# Fitting a nanobody to an exposed helix of a Prevotella diphosphokinase

An exposed helix offers a binder an awkward mixture of chemistry: nonpolar side chains to cover, beside charged and polar groups that need partners once water is displaced. Here that helix and the loop after it belong to 2-amino-4-hydroxy-6-hydroxymethyldihydropteridine diphosphokinase from Prevotella, and the binder is a 114-residue nanobody. All structures are modeled, so every effect on binding is a prediction, not a measurement.

Target sequence: MHDILIAIGTNVIADRIRFVEVYLEQCFENVRFTQIIPTEPIGERFKGKQFFNAVMAGNTNMAMSEVEEQLKRIEQLAGNTLDKRNMGVVEADIDLLMYDDVKLHEKDWQRSYIKELVEELRVKKLKKELKELKKELKELRS

Starting nanobody: QVQLVESGGGLVQAGGSLRLSCAASGSTSNIQVTGWYRQAPGKQRELVAAINRRDVIPYADSVKGRFTLSRDNAKNTVYLQMNSLKPEDTAVYYCNVRIRELYWGQGTQVTVSS

The predicted pose of the binder on its target:
């Protein structure tokens, strides 16, 4: 069982990410999503187009290359084509950011929205662990 | 442990309609997503539509506007209403659910004649 982080982006509408999330829930285990946040475009062909981003944490038994293959299939299901991208339309970009302790797409890790969204997942995980410890302590006192 | 039973398949002429059902029984309270897939002879199994706990329903482009997925939580059943059927829709239709693991139904045949 491997730990994964996946970045999701679109410049069409924020709800496109909600549809991608359903495909990801079908594909991976223990899936947790961040909020969807508006972000600024990167690159001249995207200038003036509002982006939206989210990050997913989850688990899988798939090898790294199999995960990447599944993400490409999901991008295609979401309507991505090379022609659309060349015209500045991103229906869904879905990138593997981390597989266990291996970081991928290192330029993305420098982006402030990636740092913000990954931190959101870290905080949510710590809050969940604290809640579970409190429940275990309460059961021991019973 | 969940069991899935698909029903509602059959033979229909092009332009016709069918309604498929996926009834779940057993430990159904933790279902995260229910999906409909189809597999035509010689092709890979493909996603048709899925629904998660927030009632978000993505559809494959090939079925948008023709197929409607709905859920009856009281019956633990997900329906796929298929309208304006084409011969290209001919396939075995499978439902699945994600809890932790994936659980698949047995499949139901849909045949659309020209």
């Amino acid at each position: 069982m491997h730990d994964i982080l996946i970045a999701i982006g679109t410049n069409v509408i924020a709800d496109r990410i909600r549809f991608v999330e359903v495909y990801l829930e079908q594909c991976f285990e223990n899936v947790r999503f961040t909020q969807i946040i508006p972000t600024e475009p990167i690159g001249e062909r995207f200038k003036g187009k509002q982006f939206f981003n989210a990050v997913m944490a989850g688990n899988t038994n798939m090898a790294m290359s199999e995960v990447e293959e599944q993400l490409k299939r999901i991008e295609q299901l979401a309507g991505n084509t090379l022609d659309k991208r060349n015209m500045g339309v991103v229906e869904a970009d879905i990138d593997l950011l981390m597989y266990d302790d291996v970081k991928l797409h290192e330029k993305d890790w420098q982006r402030s929205y990636i740092k913000e969204l990954v931190e959101e997942l870290r905080v949510k995980k710590l809050k969940k662990e604290l809640k579970e410890l409190k429940k275990e302590l309460k059961e021991l006192r019973s | 442990q969940v069991q899935l039973v698909e029903s509602g398949g059959g033979l229909v002429q092009a332009g016709g309609s069918l309604r498929l059902s996926c009834a779940a029984s057993g430990s159904t309270s933790n279902i995260q997503v229910t999906g409909w897939y189809r597999q035509a002879p010689g092709k890979q199994r493909e996603l048709v539509a899925a629904i998660n706990r927030r009632d978000v329903i993505p559809y494959a482009d090939s079925v948008k506007g023709r197929f409607t997925l709905s859920r009856d939580n009281a019956k633990n059943t997900v329906y796929l209403q298929m309208n304006s059927l084409k011969p290209e829709d001919t396939a075995v239709y499978y439902c699945n659910v994600r809890i932790r693991e994936l659980y698949w139904g047995q499949g139901t045949q849909v045949t659309v004649s020209s």

Numbering is sequential along each chain and follows no antibody scheme. The target helix presents nonpolar surface at F19, V22 and Y23, charges at R18, E21 and E25, and an amide at Q26. All mutations are in the nanobody, and each mutant is made from, and compared with, the best design so far.

## 1. R54S/Y59S

In CDR2, R54 forms a salt bridge with target E21 while sitting near the like charge of target R18. Y59 grazes target Y23.

Predicted binding is greatly reduced, and no reliable binding mode emerges. Serine cannot replace the salt bridge, but the lost aromatic ring may also matter.

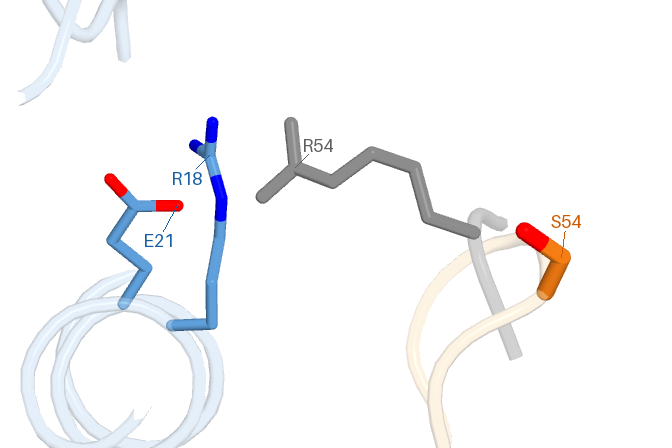
R54S near target R18 and E21, with the old side chain gray, the new one orange and target residues blue. The close-ups each come from a single predicted structure, whose polar contacts are dashed; the text goes by what most predictions agree on, which may be fewer bonds.

## 2. Y59L/L102F

Y59 lies at the edge of target Y23, and L102 in CDR3 brushes target Q26.

This mutant is expected to be a much weaker binder, with an uncertain position on the target. Such marginal contacts do not explain so large a loss.

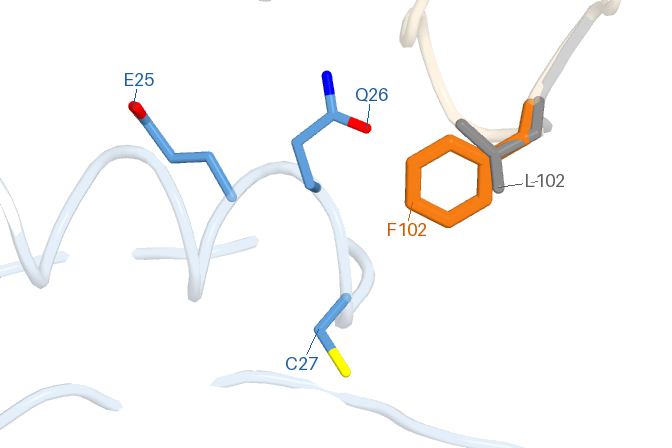
L102F beside target E25, Q26 and C27.

## 3. V33T/N96T/R100E

V33 in CDR1 rests against target E25 and Q26. In CDR3, N96 hydrogen-bonds to target Q26, and R100 just reaches target E29.

Predicted binding falls sharply, and the complex is no longer well defined. The shorter T96 may miss its hydrogen bond, or E100 may repel target E29, but the effects cannot be separated.

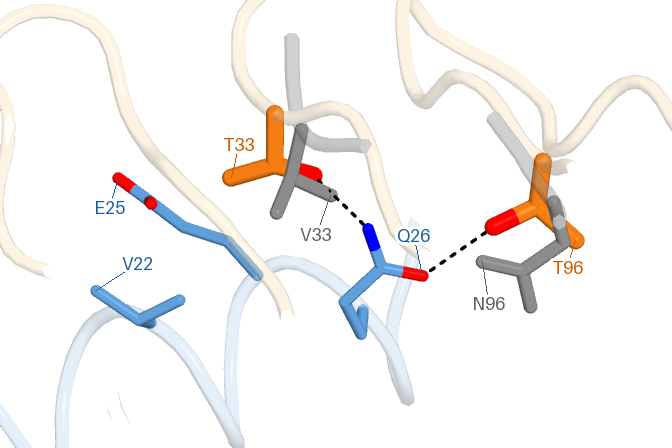
V33T/N96T with target V22, E25 and Q26.

## 4. I51M/R54K/V56L

I51 skims target V22, R54 pairs with target E21, and V56 lies against target R18, F19 and V22.

The mutant is predicted to bind far more weakly and has no dependable placement. Keeping a positive charge at 54 is not enough in this combination. Lysine's different geometry or crowding by the other side chains could be responsible.

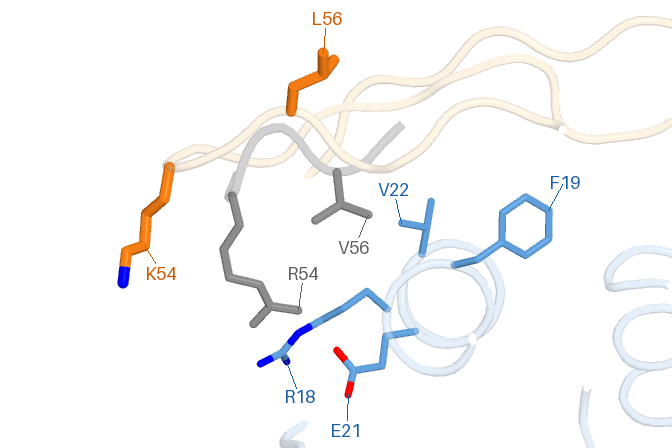
V56L/R54K near target R18, F19, E21 and V22.

## 5. R54E

This mutation reverses the charge of R54, which sits close to both target R18 and its salt-bridge partner, target E21.

Predicted binding is greatly reduced, with no clear docking arrangement. Glutamate could in principle pair with target R18, but it loses the bridge and may repel E21. The attraction to E21 therefore seems to outweigh the cost of arginine's like-charged neighbor.

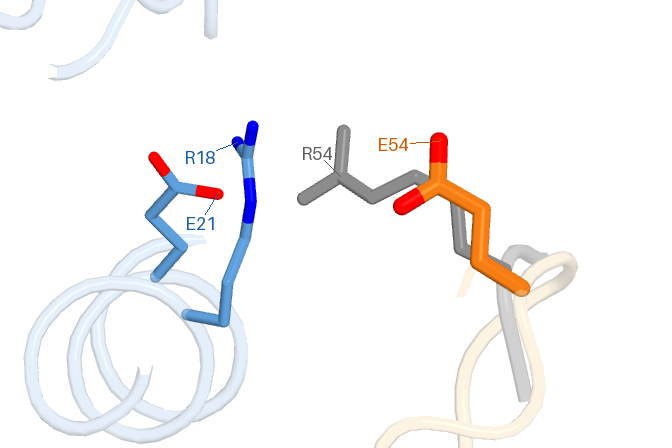
R54E with target R18 and E21.

## 6. D55G/P58I

In CDR2, D55 has no consistent target contact, while P58 covers target F19, V22 and Y23.

Predicted binding is improved, and both mutations are carried forward. I58 covers the same patch, and G55 remains out of contact. Elsewhere, nanobody Q32 gains a hydrogen bond to the backbone of target V31, A50 meets target Q26, and R54 now leans on target R18. Isoleucine may fill the nonpolar patch better, or glycine may let the loop settle closer; neither is tested alone.

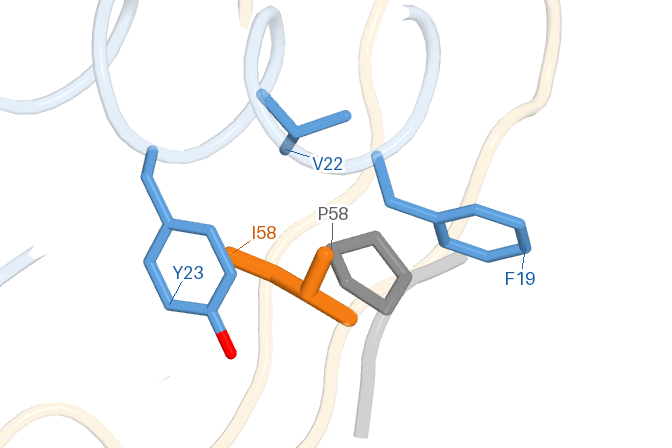
P58I against target F19, V22 and Y23.

## 7. Q32K

Q32 in CDR1 hydrogen-bonds to the backbone of target V31.

The mutant is expected to be a stronger binder and becomes the best design so far. K32 loses that bond and only brushes target N30 and V31, so the contacts do not explain the gain. A longer-range attraction to the target's nearby glutamates is one possibility.

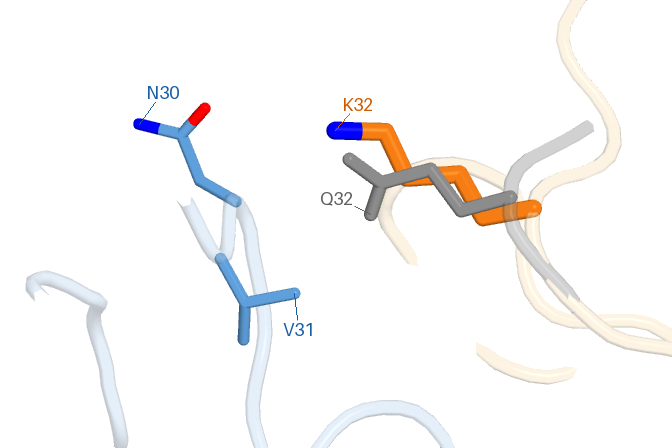
Q32K beside target N30 and V31.

## 8. R98H/R100H

In CDR3, R98 hydrogen-bonds to the backbone of target E25 and Q26, while R100 grazes target M1 and E29.

Predicted binding drops steeply, and the nanobody docks differently. H98 now lies against target Y23 and hydrogen-bonds to target Q70, while the backbone of H100 bonds to target Q70 and R73. Arginine is well suited to the free carbonyls at a helix end. Shorter, mostly neutral histidine probably cannot replace it at 98, though the mutation at 100 may contribute.

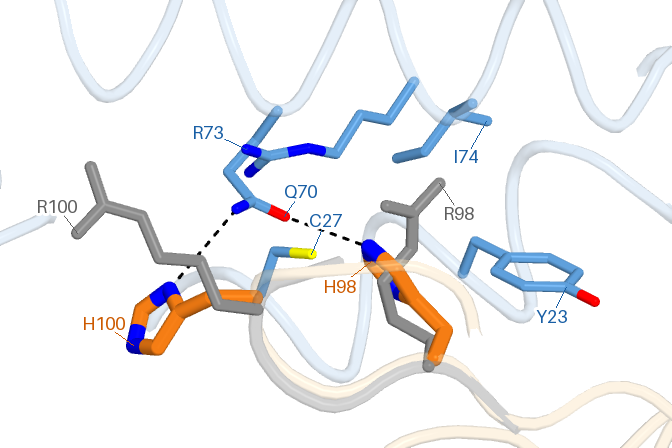
R98H/R100H with target Y23, C27, Q70, R73 and I74.

## 9. I57T/I58Q

I57 makes glancing contact with target F19, and I58 covers target F19, V22 and Y23.

A much weaker binder is expected, and its orientation is unresolved. A polar amide at 58 probably suits this patch less well than proline or isoleucine, although I57T could share the responsibility.

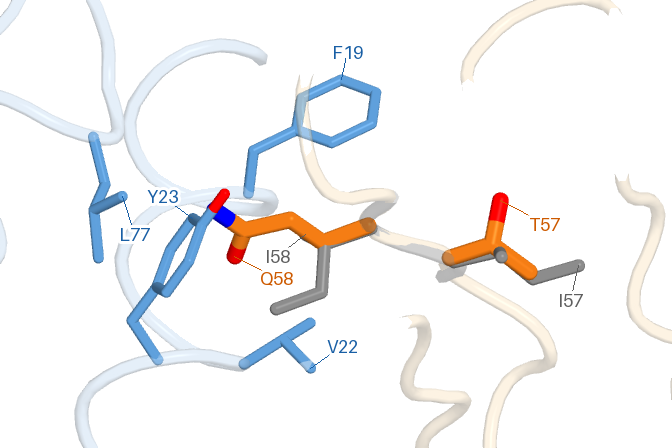
I58Q/I57T near target F19, V22, Y23 and L77.

## 10. I99L

I99 in CDR3 makes no lasting contact with the target.

Predicted binding is reduced. L99 also stays clear of the target, so any effect is presumably indirect. Moving the side-chain branch might alter the loop that positions nanobody R98.

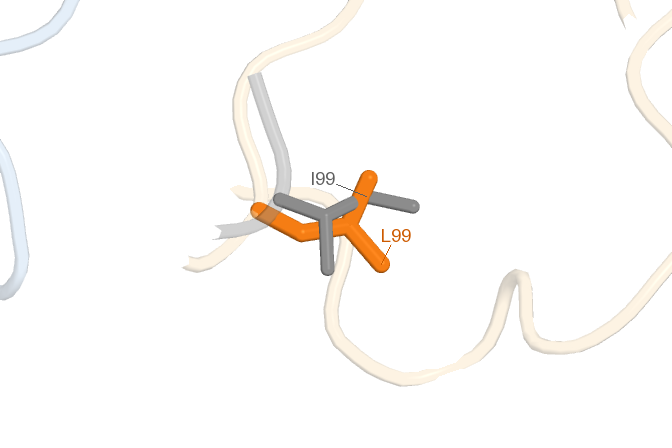
I99L, with no target residue close enough to be drawn.

## 11. G35P/Y59F

G35 in CDR1 lies just within reach of target Q26, and Y59 grazes target Y23.

The predicted loss of binding is large, and no trustworthy complex forms. Proline removes a backbone hydrogen-bond donor and may distort the strand facing target Q26. However, every mutant that replaces Y59 has fared badly, so its hydroxyl cannot be dismissed.

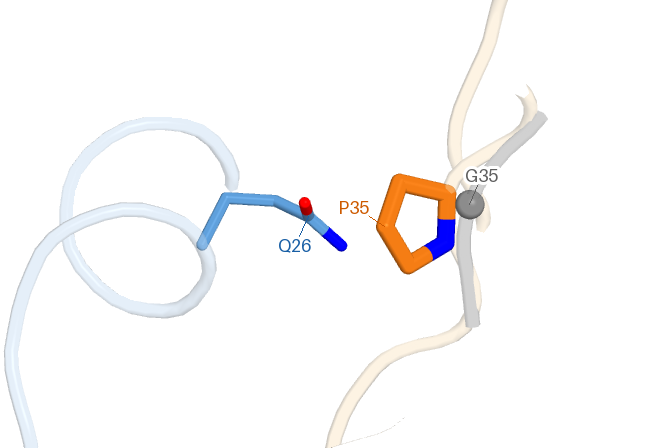
G35P next to target Q26.

## 12. V56T/R100Y/E101R

V56 contacts target R18, F19 and V22. R100 skims target M1 and E29, and E101 has no regular target partner.

This mutant is expected to be a weaker binder. T56 keeps valine's contacts, while Y100 and R101 each brush target E29. These small differences offer no clear cause.

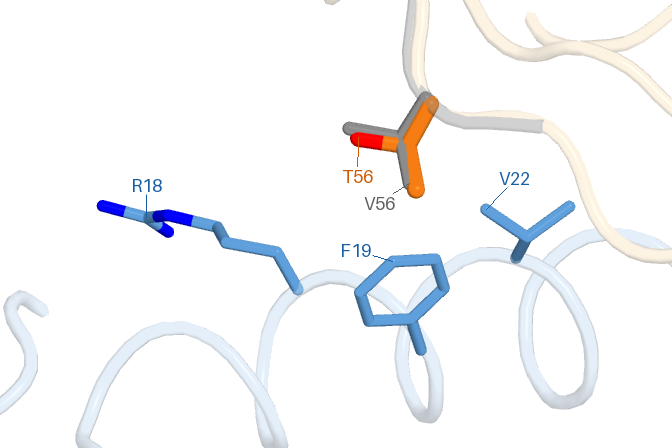
V56T with target R18, F19 and V22.

## 13. K32L/A50D/R54Y

K32 lightly contacts target N30 and V31, and A50 sits against target Q26. R54 leans on target R18 and pairs with target E21.

Predicted binding is much reduced, leaving the binding mode in doubt. The mutant gives up the salt bridge, removes the favorable lysine and introduces a carboxylate where it may be buried. Any of these could be costly.

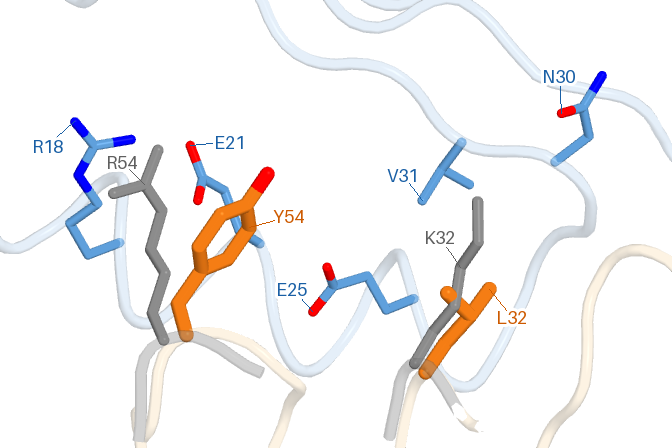
R54Y/K32L near target R18, E21, E25, N30 and V31.

## 14. V56T

V56, which rests on target R18, F19 and V22, is now mutated alone.

Predicted binding is essentially unchanged, and the mutation is not kept. T56 still covers target F19 and V22 but no longer R18. Its valine-like shape probably explains the tolerance. The loss in mutant 12 thus more likely involves R100Y, E101R or the combination.

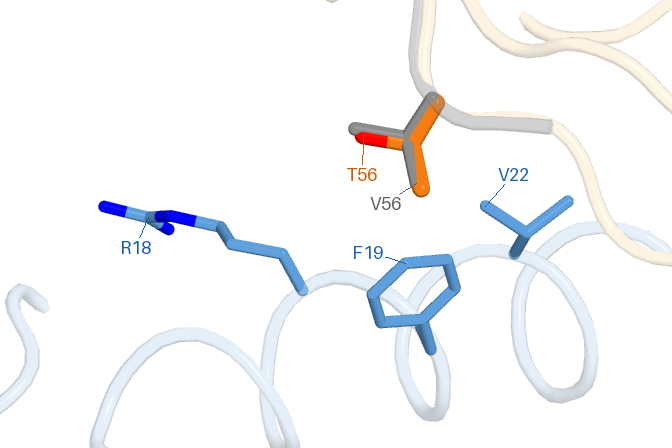
V56T beside target R18, F19 and V22.

## 15. V33T/V56T/R100Y

V33 lies against target E25 and Q26, and V56 against target R18, F19 and V22. R100 grazes target M1 and E29.

Predicted binding is improved, and all three mutations are kept. T33 preserves valine's contacts and adds a hydrogen bond to target Q26. T56 covers target F19 and V22, and Y100 brushes target E29 and N30. The new bond is a plausible source of the gain, but V33T is never isolated, and it also appears in the much poorer mutant 3.

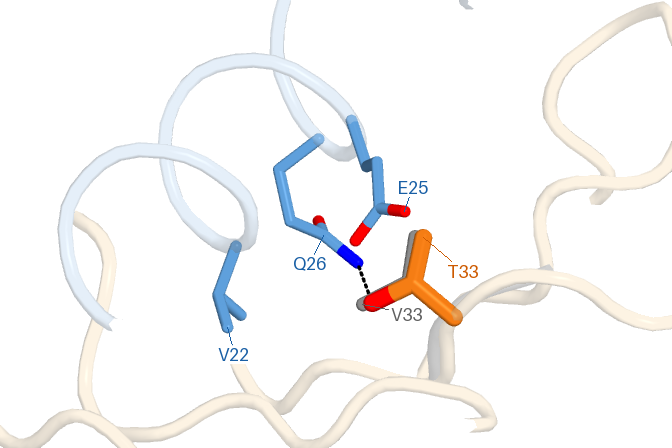
V33T with target V22, E25 and Q26.

## The resulting design

Mutant 15 is the best overall, carrying Q32K/V33T/D55G/V56T/P58I/R100Y. It is expected to be a much stronger binder than the starting nanobody, and its interface is modeled with confidence.

Final nanobody: QVQLVESGGGLVQAGGSLRLSCAASGSTSNIKTTGWYRQAPGKQRELVAAINRRGTIIYADSVKGRFTLSRDNAKNTVYLQMNSLKPEDTAVYYCNVRIYELYWGQGTQVTVSS

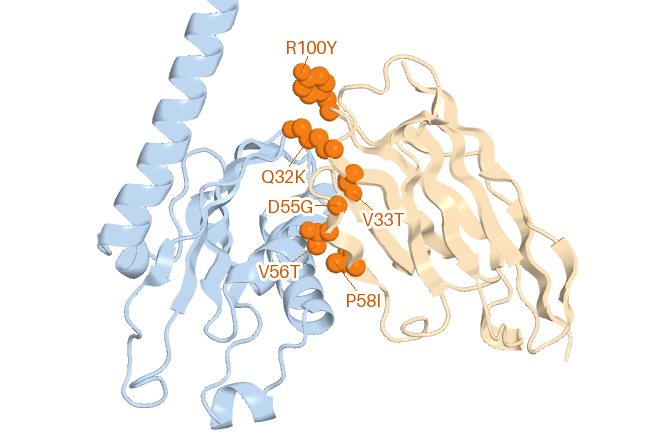
The whole final complex, with the target pale blue, the nanobody pale orange and side chains that differ from the start as orange spheres.

## What this target wants

The predictions favor nonpolar cover for target F19, V22 and Y23, supplied by nanobody I58, framework L47 and a compact valine or threonine at 56. For target Q26 they favor hydrogen-bonding partners, namely nanobody T33, Y37 and N96, with the small A50 alongside. Nanobody N52 provides an amide for target E25.

Arginine is favored at 54, to pair with target E21, and at 98, where it bonds to the backbone of target E25, Q26 and F28 and rests against F28 and E29. At the rim, lysine is preferred to glutamine at 32.

The clearest things to avoid are an acid at 54 and leucine at 99. Combined mutations also argue, less directly, against a polar residue at 58, shorter side chains at 96 or 98, proline at 35, aspartate at 50 and replacing Y59.